Scientist: The target is a BON domain-containing protein from Actinoplanes: MTDEDLAKKVAAELSEDPKVDGSLIDVVADGGEVLLRGTVGTFWQKREAQKAAERVDGVTVVDNIIDVRLLTEHRRADAELRADVLHALSLNGMIPSTVDASADDGTVLLSGTVDLEHQREEAVRIAGNVRGVVDVQNDIFLNPPLTDG

The starting design is a 94-residue minibinder: MSKEEALRRVRRIFRSGLSPEEQLAAARRLRAEVRRSPAMAIAVVDGAIDVLQALLGIPDQGFSRGIEFRDEEEARARIRLRREVREELAEIAR

The two are predicted to dock like this:
């Protein structure tokens, strides 16, 4: 499969996925690795574009550099964004209070530890749904499983 | 920051004797430093982060802010350089 064929398949998947507005997304491929660039309106759409690309046969790595362009009314100061992210995480009974967040120009960095992988995934989803978030960096670590034999 | 300087910086992180968690934190700070640098310098740091995330079992989130490329060939060069950096740094990490 050529890089051009792979890029076309990914572009088609983005175009056909009802969860993704692919009209401003461009796809470049090299050696089974795919780069996504362009613009979407929400972090959620950026995540859905990632998932769509990962579903395409032949894709080994997705390099997702899609820019999230918020409406002006949705832009937030870092301190307000951090507070809202932490509040949203605290409302979910599954996310331990050891998870912390920082915000820089709409990018949220999650840190700390959780016991279960789905807690880490849920933390990213919760943070990404907060109004004003344009990117989530997930540095949450899994605690080692308890050893019973 | 140039590509060459970014390479020197990420190699220093990997040879530092820091834990993988501390190395990731350092790579993240470096990523912030190169935010407005040429695309190839950014690709180097992103490749370093790829390796550290793999070592720590953190899923690749693939979430970088937009990077400007002069043309499509530069976008392909980012893919290749990021792959090459992953290969080199993974070898250092062993």
């Amino acid at each position: 499969m050529t890089d051009e064929d792979l890029a076309k398949k990914v572009a088609a998947e983005l175009s056909e996925d009802p969860k993704v507005d692919g009209s401003l997304i461009d796809v470049v491929a090299d050696g089974g690795e795919v780069l996504l660039r362009g613009t979407v309106g929400t972090f959620w759409q950026k995540r859905e574009a990632q998932k769509a690309a990962e579903r395409v046969d032949g894709v080994t790595v997705v390099d997702n550099i899609i820019d999230v362009r918020l409406l002006t009314e949705h832009r937030r100061a870092d301190a307000e964004l951090r507070a809202d992210v932490l509040h949203a995480l605290s409302l979910n009974g599954m996310i331990p209070s050891t998870v912390d967040a920082s915000a820089d120009d709409g990018t949220v960095l999650l840190s700390g530890t959780v016991d279960l992988e789905h807690q880490r995934e849920e933390a990213v989803r919760i943070a990404g749904n907060v109004r004003g978030v344009v990117d989530v960096q997930n540095d949450i670590f899994l605690n080692p499983p308890l050893t019973d034999g | 920051m140039s590509k060459e300087e970014a390479l020197r910086r990420v190699r220093r992180i990997f040879r530092s004797g820091l834990s993988p968690e501390e190395q990731l934190a350092a790579a993240r700070r470096l990523r912030a430093e190169v935010r407005r640098s040429p695309a190839m310098a950014i690709a180097v740091v992103d490749g370093a982060i790829d390796v550290l995330q793999a070592l720590l079992g953190i899923p690749d989130q693939g979430f970088s802010r937009g990077i400007e490329f002069r043309d499509e060939e530069e976008a392909r060069a980012r893919i290749r350089l990021r792959r090459e950096v992953r290969e080199e740094l993974a070898e250092i990490a062993r």

How does it sit?

Colleague: Its fourth helix lies across target strands, with binder Ile79 against a patch including Val28 and Leu35, and arginines pairing with the target's Asp30, Glu33 and Asp63. The preceding loop runs past target Ile65, while the second helix reaches target Gln137, Asp139 and Phe141. Every structure and outcome here is computed, and none is measured.

Scientist: Is binding better after R65Q/I79V, or not?

Colleague: Not better; it's predicted to be about unchanged. In the binder's loop, Gln65 gives up arginine's salt bridge and hydrogen bond to target Asp105. In the fourth helix, the smaller Val79 keeps target Leu35 but loses Val28 and Ala29. New packing by binder Gln61 and Phe63 may compensate. The start remains the working design.

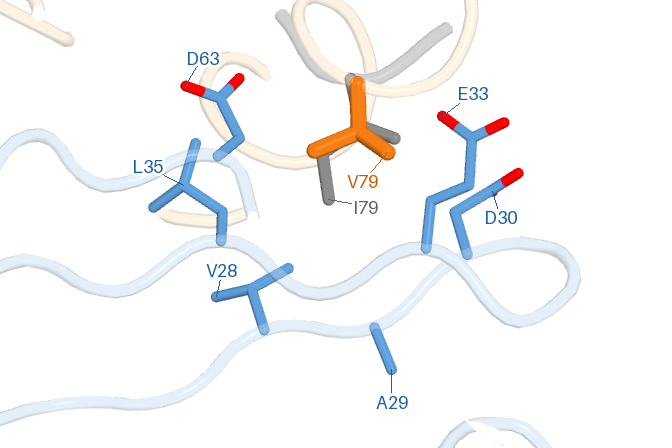
I79V beside target Val28, Asp30, Glu33 and Leu35, with the old side chain gray, the new one orange and target residues blue. Dashes in these pictures mark polar contacts in a single prediction; the description keeps to bonds found in a majority of the models.

Scientist: I only have budget for variants that improve binding. Does G66P/R78F qualify?

Colleague: It doesn't; predicted binding goes down. Phe78, in the fourth helix, still rests on target Leu35 but cannot form arginine's salt bridge with target Asp63. Pro66 only grazes the target, and its neighbor, binder Arg65, lets go of target Asp105, perhaps because proline restricts a loop that glycine left flexible.

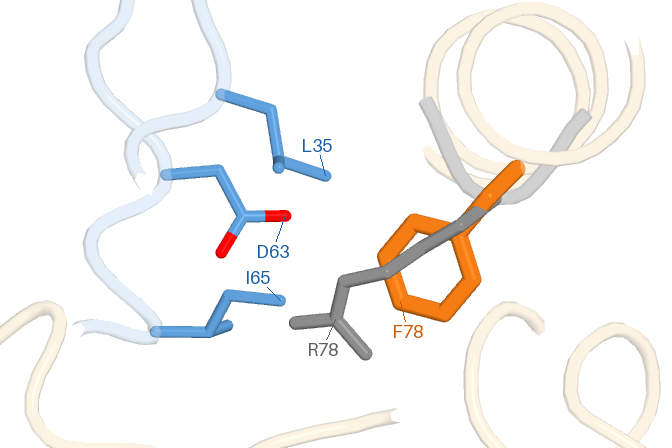
R78F with target Leu35, Asp63 and Ile65.

Scientist: Is F63V/R78W a gain or a loss, in your view?

Colleague: Seemingly neither; the prediction is a wash. The binder's loop residue 63 goes from brushing target Gln137 to packing against it. Trp78 loses the salt bridge, but its broad ring covers both Leu35 and Asp63 on the target. That and a new backbone hydrogen bond from binder Gly66 to target Ile65 may offset the loss.

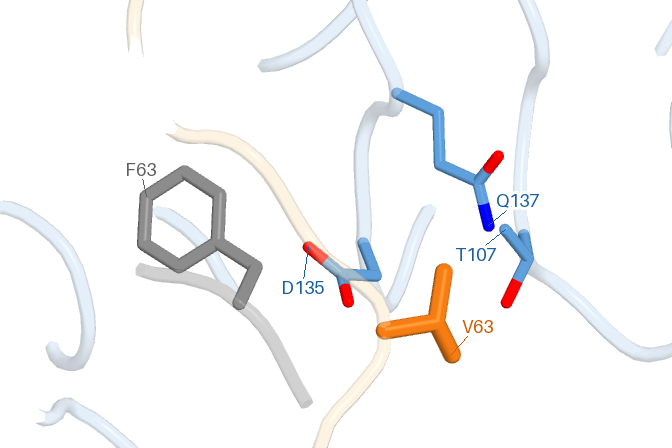
F63V near target Thr107, Asp135 and Gln137, with the old binder laid onto the new pose.

Scientist: Does the binder bind better with R28L/A75R?

Colleague: No, far worse in the prediction, with no reliable placement on the target. Leucine in the second helix cannot reproduce Arg28's hydrogen bond to target Gln137 or its salt bridge to Asp139. In the fourth helix, a long cation replaces little Ala75 near target Arg37, possibly bringing crowding and repulsion.

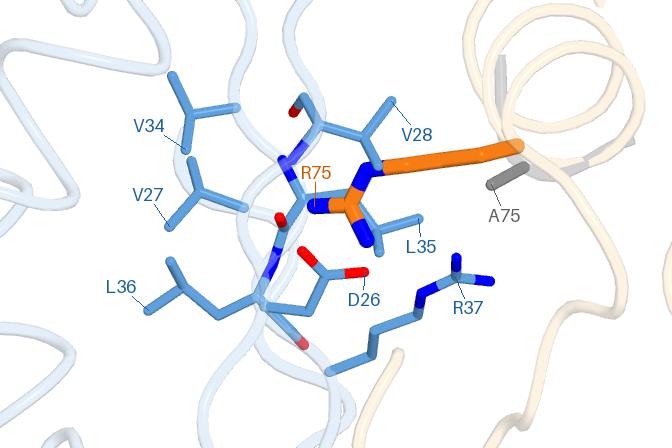
A75R near target Val28, Leu35 and Arg37, with the variant laid onto the earlier design's pose.

Scientist: Is binding better after A39P/Q53K?

Colleague: Better, yes, as modelled, and this becomes the working design. Both swaps are in the third helix, where neither original residue holds the target. Pro39 stays clear, and Lys53 just reaches target Asn138 and Asp139, whose negative charge may suit it. Binder Arg65 gains a hydrogen bond to target Thr107, and binder Phe63 packs on target Gln50 and Asn64. That packing also appears with R65Q/I79V, so it may not explain the gain alone.

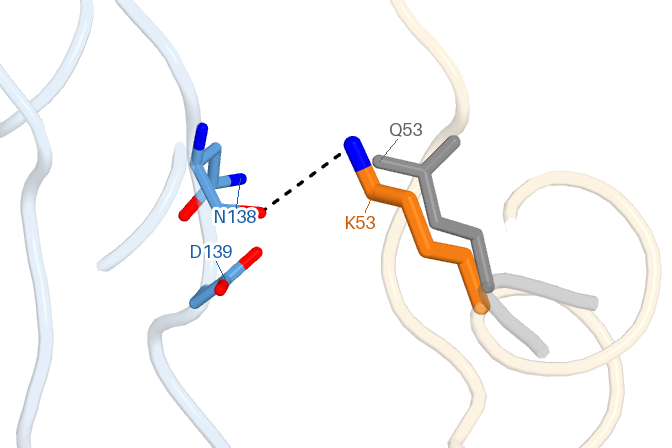
Q53K with target Asn138 and Asp139.

Scientist: Does F63N/I79F qualify as an improvement?

Colleague: It doesn't; predicted binding falls sharply, and the docking becomes uncertain. In the working design, the loop's Phe63 nestles among target Phe43, Lys46, Arg47, Gln50 and Asn64, which a small polar asparagine would probably cover poorly. Phe79 may also be too bulky for the target patch that accepts isoleucine or valine.

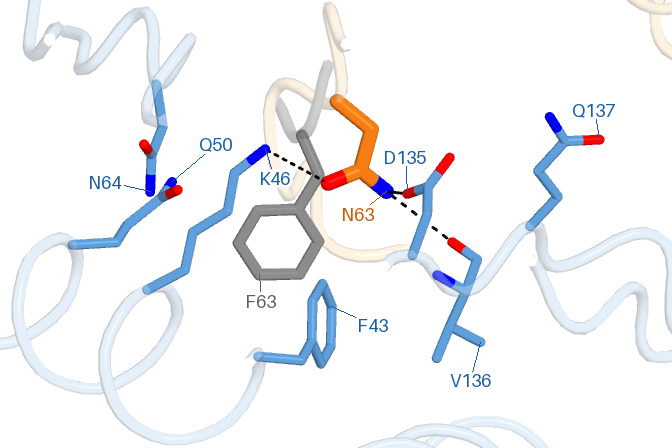
F63N among target Phe43, Lys46, Gln50 and Asn64.

Scientist: Would you call P59A/R78Y a gain or a loss?

Colleague: A predicted loss. Tyr78, like phenylalanine, keeps target Leu35 and loses Asp63. The loop's residue 59 barely meets target Arg120 as either proline or alanine. Further off, binder Arg35 loses its salt bridge to target Asp104, and binder Phe63 its backbone hydrogen bond to target Gln137.

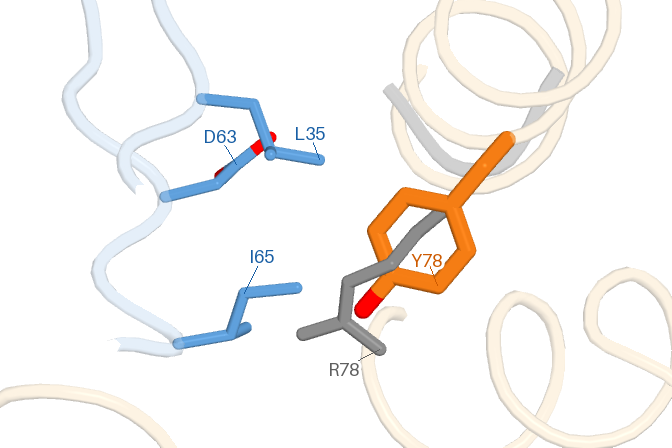
R78Y with target Leu35, Asp63 and Ile65.

Scientist: Does it bind better with S64E/R65L?

Colleague: No, the computed binding is much worse. Leu65 still touches target Asp135 but forfeits arginine's bonds to Asp105 and Thr107. Glu64 keeps serine's backbone hydrogen bond to target Lys46 but loses the backbone pairing with target Asn64. Since Gln65 is tolerated earlier, the lost charge may matter less than a disturbed loop or a greasy side chain in polar surroundings.

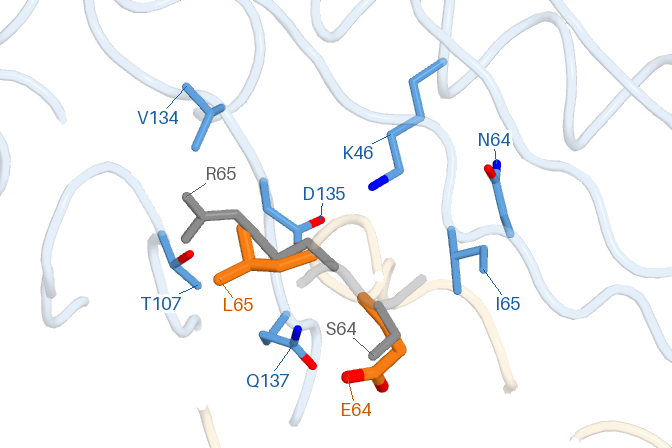
R65L and S64E with target Lys46, Asn64, Thr107 and Asp135.

Scientist: Is binding better after E72F/R83M, or not?

Colleague: Not. It's predicted to be far worse, with no trustworthy pose. Both sit in the fourth helix. Glu72 leans on target Val28, while Arg83 bridges to target Asp30 and Glu33 and hydrogen-bonds to Asp30's backbone. Methionine has length but neither charge nor a hydrogen-bond donor. The ring at 72 could contribute too.

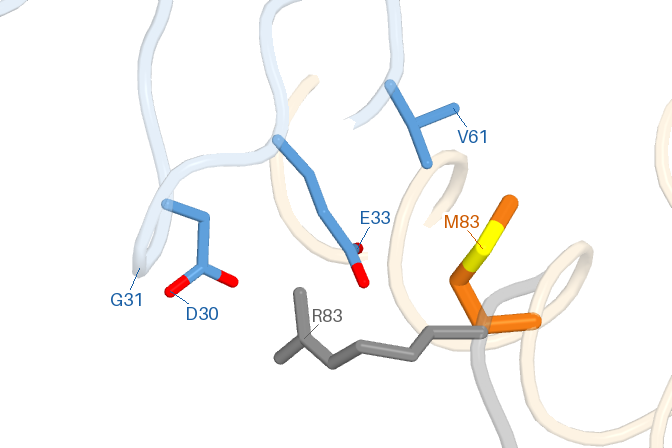
R83M with target Asp30, Gly31, Glu33 and Val61.

Scientist: Does K53Y/R83Y earn a place in my budget?

Colleague: It doesn't; modelled binding drops steeply, and no convincing complex emerges. Tyr53 removes the binder's positive charge near target Asp139. Tyr83 can donate a hydrogen bond, but a neutral ring is probably a poor substitute for arginine between target Asp30 and Glu33.

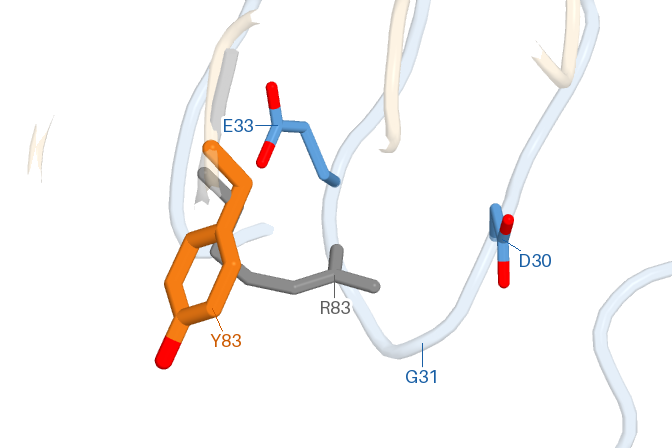
R83Y with target Asp30, Gly31 and Glu33.

Scientist: Is L24Y/R83H a gain or a loss?

Colleague: A loss, by the prediction. In the second helix, Tyr24 keeps leucine's packing on target Asp139, adds a hydrogen bond to it and reaches Phe141, though binder Ile58 loses touch with Asp139. His83, shorter and mostly neutral, manages a hydrogen bond to target Glu33 but no salt bridges, which plausibly outweighs what tyrosine adds.

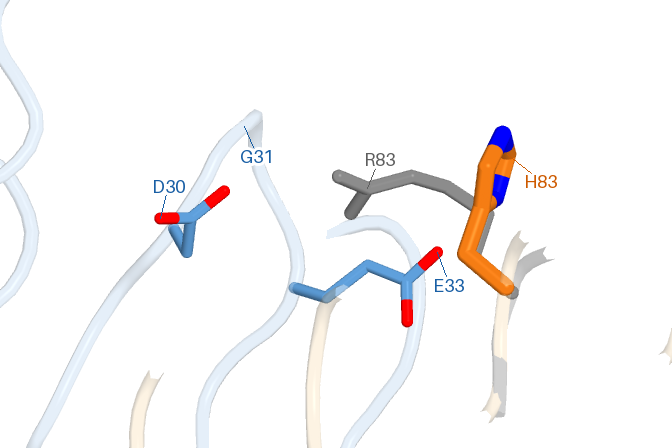
R83H with target Asp30, Gly31 and Glu33.

Scientist: Does it bind better with I58F/R83V?

Colleague: No, far worse as computed, with no dependable binding position. The loop's Ile58 fits against target Asn138, Asp139 and Phe141, where a ring might not. Val83 is short and nonpolar, with nothing to offer the target's acids. Losing Arg83 is a recurring suspect, though it always changes alongside another residue.

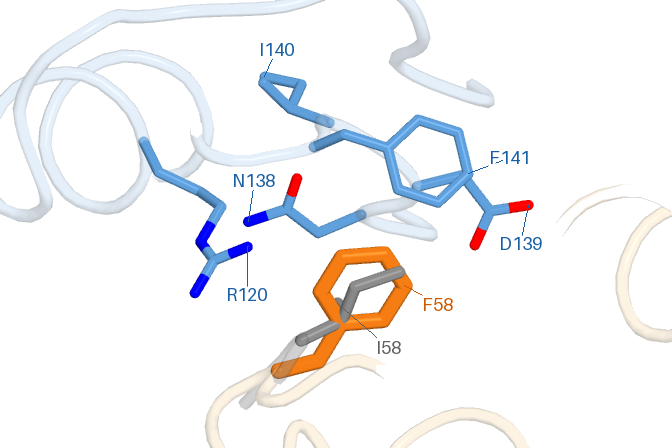
I58F with target Arg120, Asn138, Asp139 and Phe141.

Scientist: Is binding better after A75N/R78N?

Colleague: It's predicted to be far worse, and the pose is unresolved. Binder Ala75 now packs on target Val28, a nonpolar contact that asparagine probably suits poorly. Asn78 has neither arginine's charge and reach for target Asp63 nor tryptophan's broad surface.

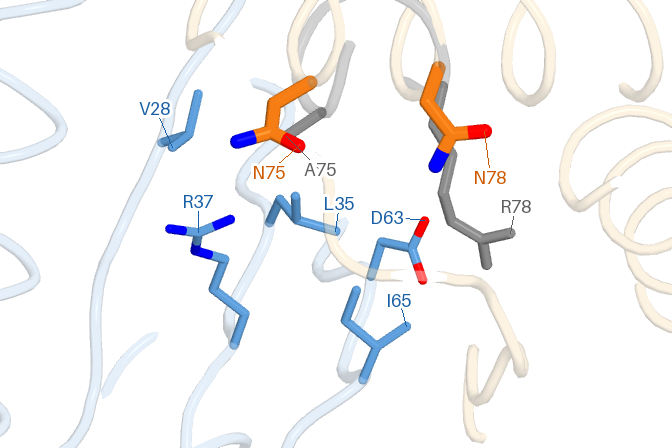
A75N and R78N with target Val28, Leu35, Arg37 and Asp63.

Scientist: Does R28K/R78K qualify as an improvement?

Colleague: It doesn't; predicted binding falls a long way, leaving no credible pose. Both swaps keep the positive charge, so charge alone seems insufficient. Arginine's flat, branched tip may be what lets binder residue 28 engage target Gln137 and Asp139 together, or residue 78 span Leu35 and Asp63. The pair doesn't reveal which matters more.

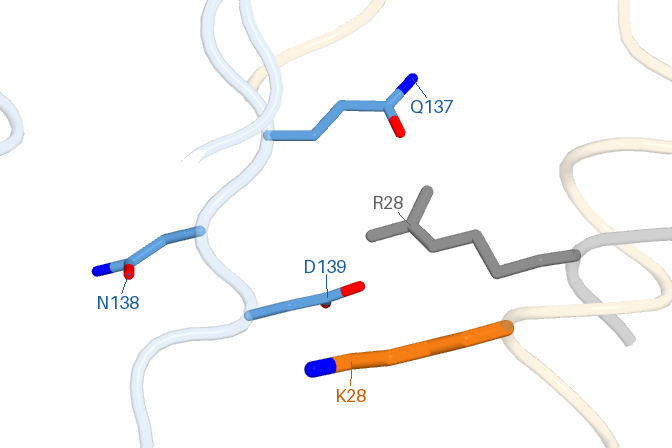
R28K with target Gln137, Asn138 and Asp139.

Scientist: How about A43S/R70E: gain or loss?

Colleague: A predicted gain, so both swaps join the working design. Neither position 43 in the third helix nor 70 in the loop holds the target, before or after. Binder Ala75 gains packing on target Leu35, but the contacts don't really explain the improvement.

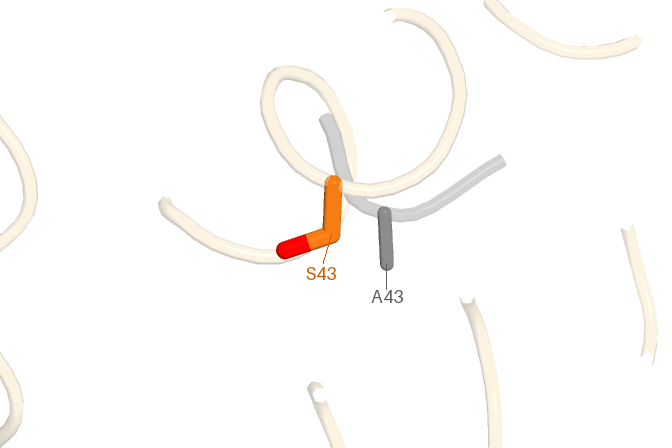
A43S, with no target residue close enough to be drawn.

Scientist: Does the binder bind better with A32R/D60N?

Colleague: Yes, better in the prediction, and both are kept. In the second helix, Arg32 just reaches target Asp104, where alanine makes no steady contact. The loop's residue 60 has no steady partner either way. Both swaps make the binder more positive, which may suit this acidic surface, though neither can be credited alone.

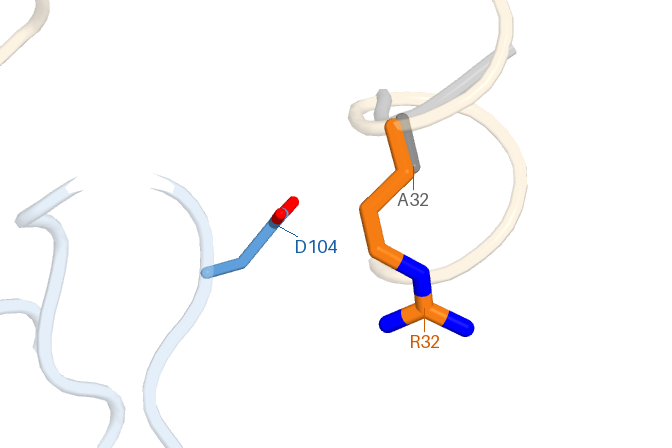
A32R with target Asp104.

Scientist: Which design is best overall?

Colleague: The one carrying A32R/A39P/A43S/Q53K/D60N/R70E: MSKEEALRRVRRIFRSGLSPEEQLAAARRLRREVRRSPPMAISVVDGAIDVLKALLGIPNQGFSRGIEFEDEEEARARIRLRREVREELAEIAR

It is predicted to bind far better than the start, with a confidently modelled interface. Its Lys53 now hydrogen-bonds to the backbone of target Asn138.

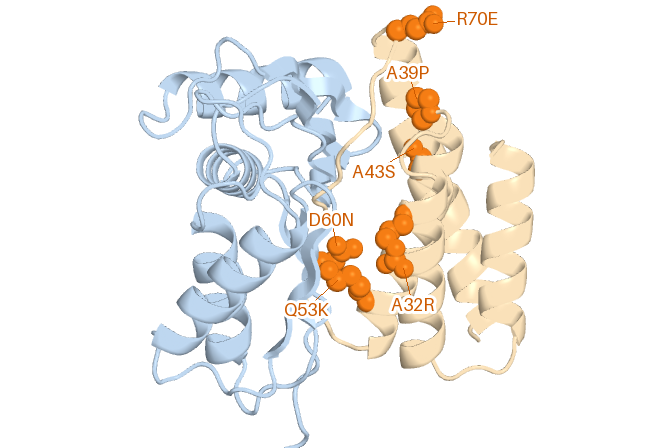
The whole final complex, with the target pale blue, the binder pale orange and side chains that differ from the start as orange spheres.

Scientist: So what does this target want from a binder?

Colleague: The predictions favor arginines facing its acids: binder Arg83 at target Asp30 and Glu33, Arg28 at Asp139, and Arg78 at Asp63, though tryptophan at 78 is tolerated in one pairing. Binder arginines 35, 65, 80, 82 and 86 add further salt bridges.

They also favor compact nonpolar residues at binder positions 75 and 79 over target Val28 and Leu35, Ile58 beside target Phe141, and a loop that seats Phe63 and pairs its backbone with target Asn64.

They argue against replacing Arg83 or Arg28, even with lysine at 28, and against bulk at 58, 75 or 79, although paired swaps leave individual blame uncertain. The predicted gains all come from leaving the main contacts in place and changing positions at or beyond the interface's edge.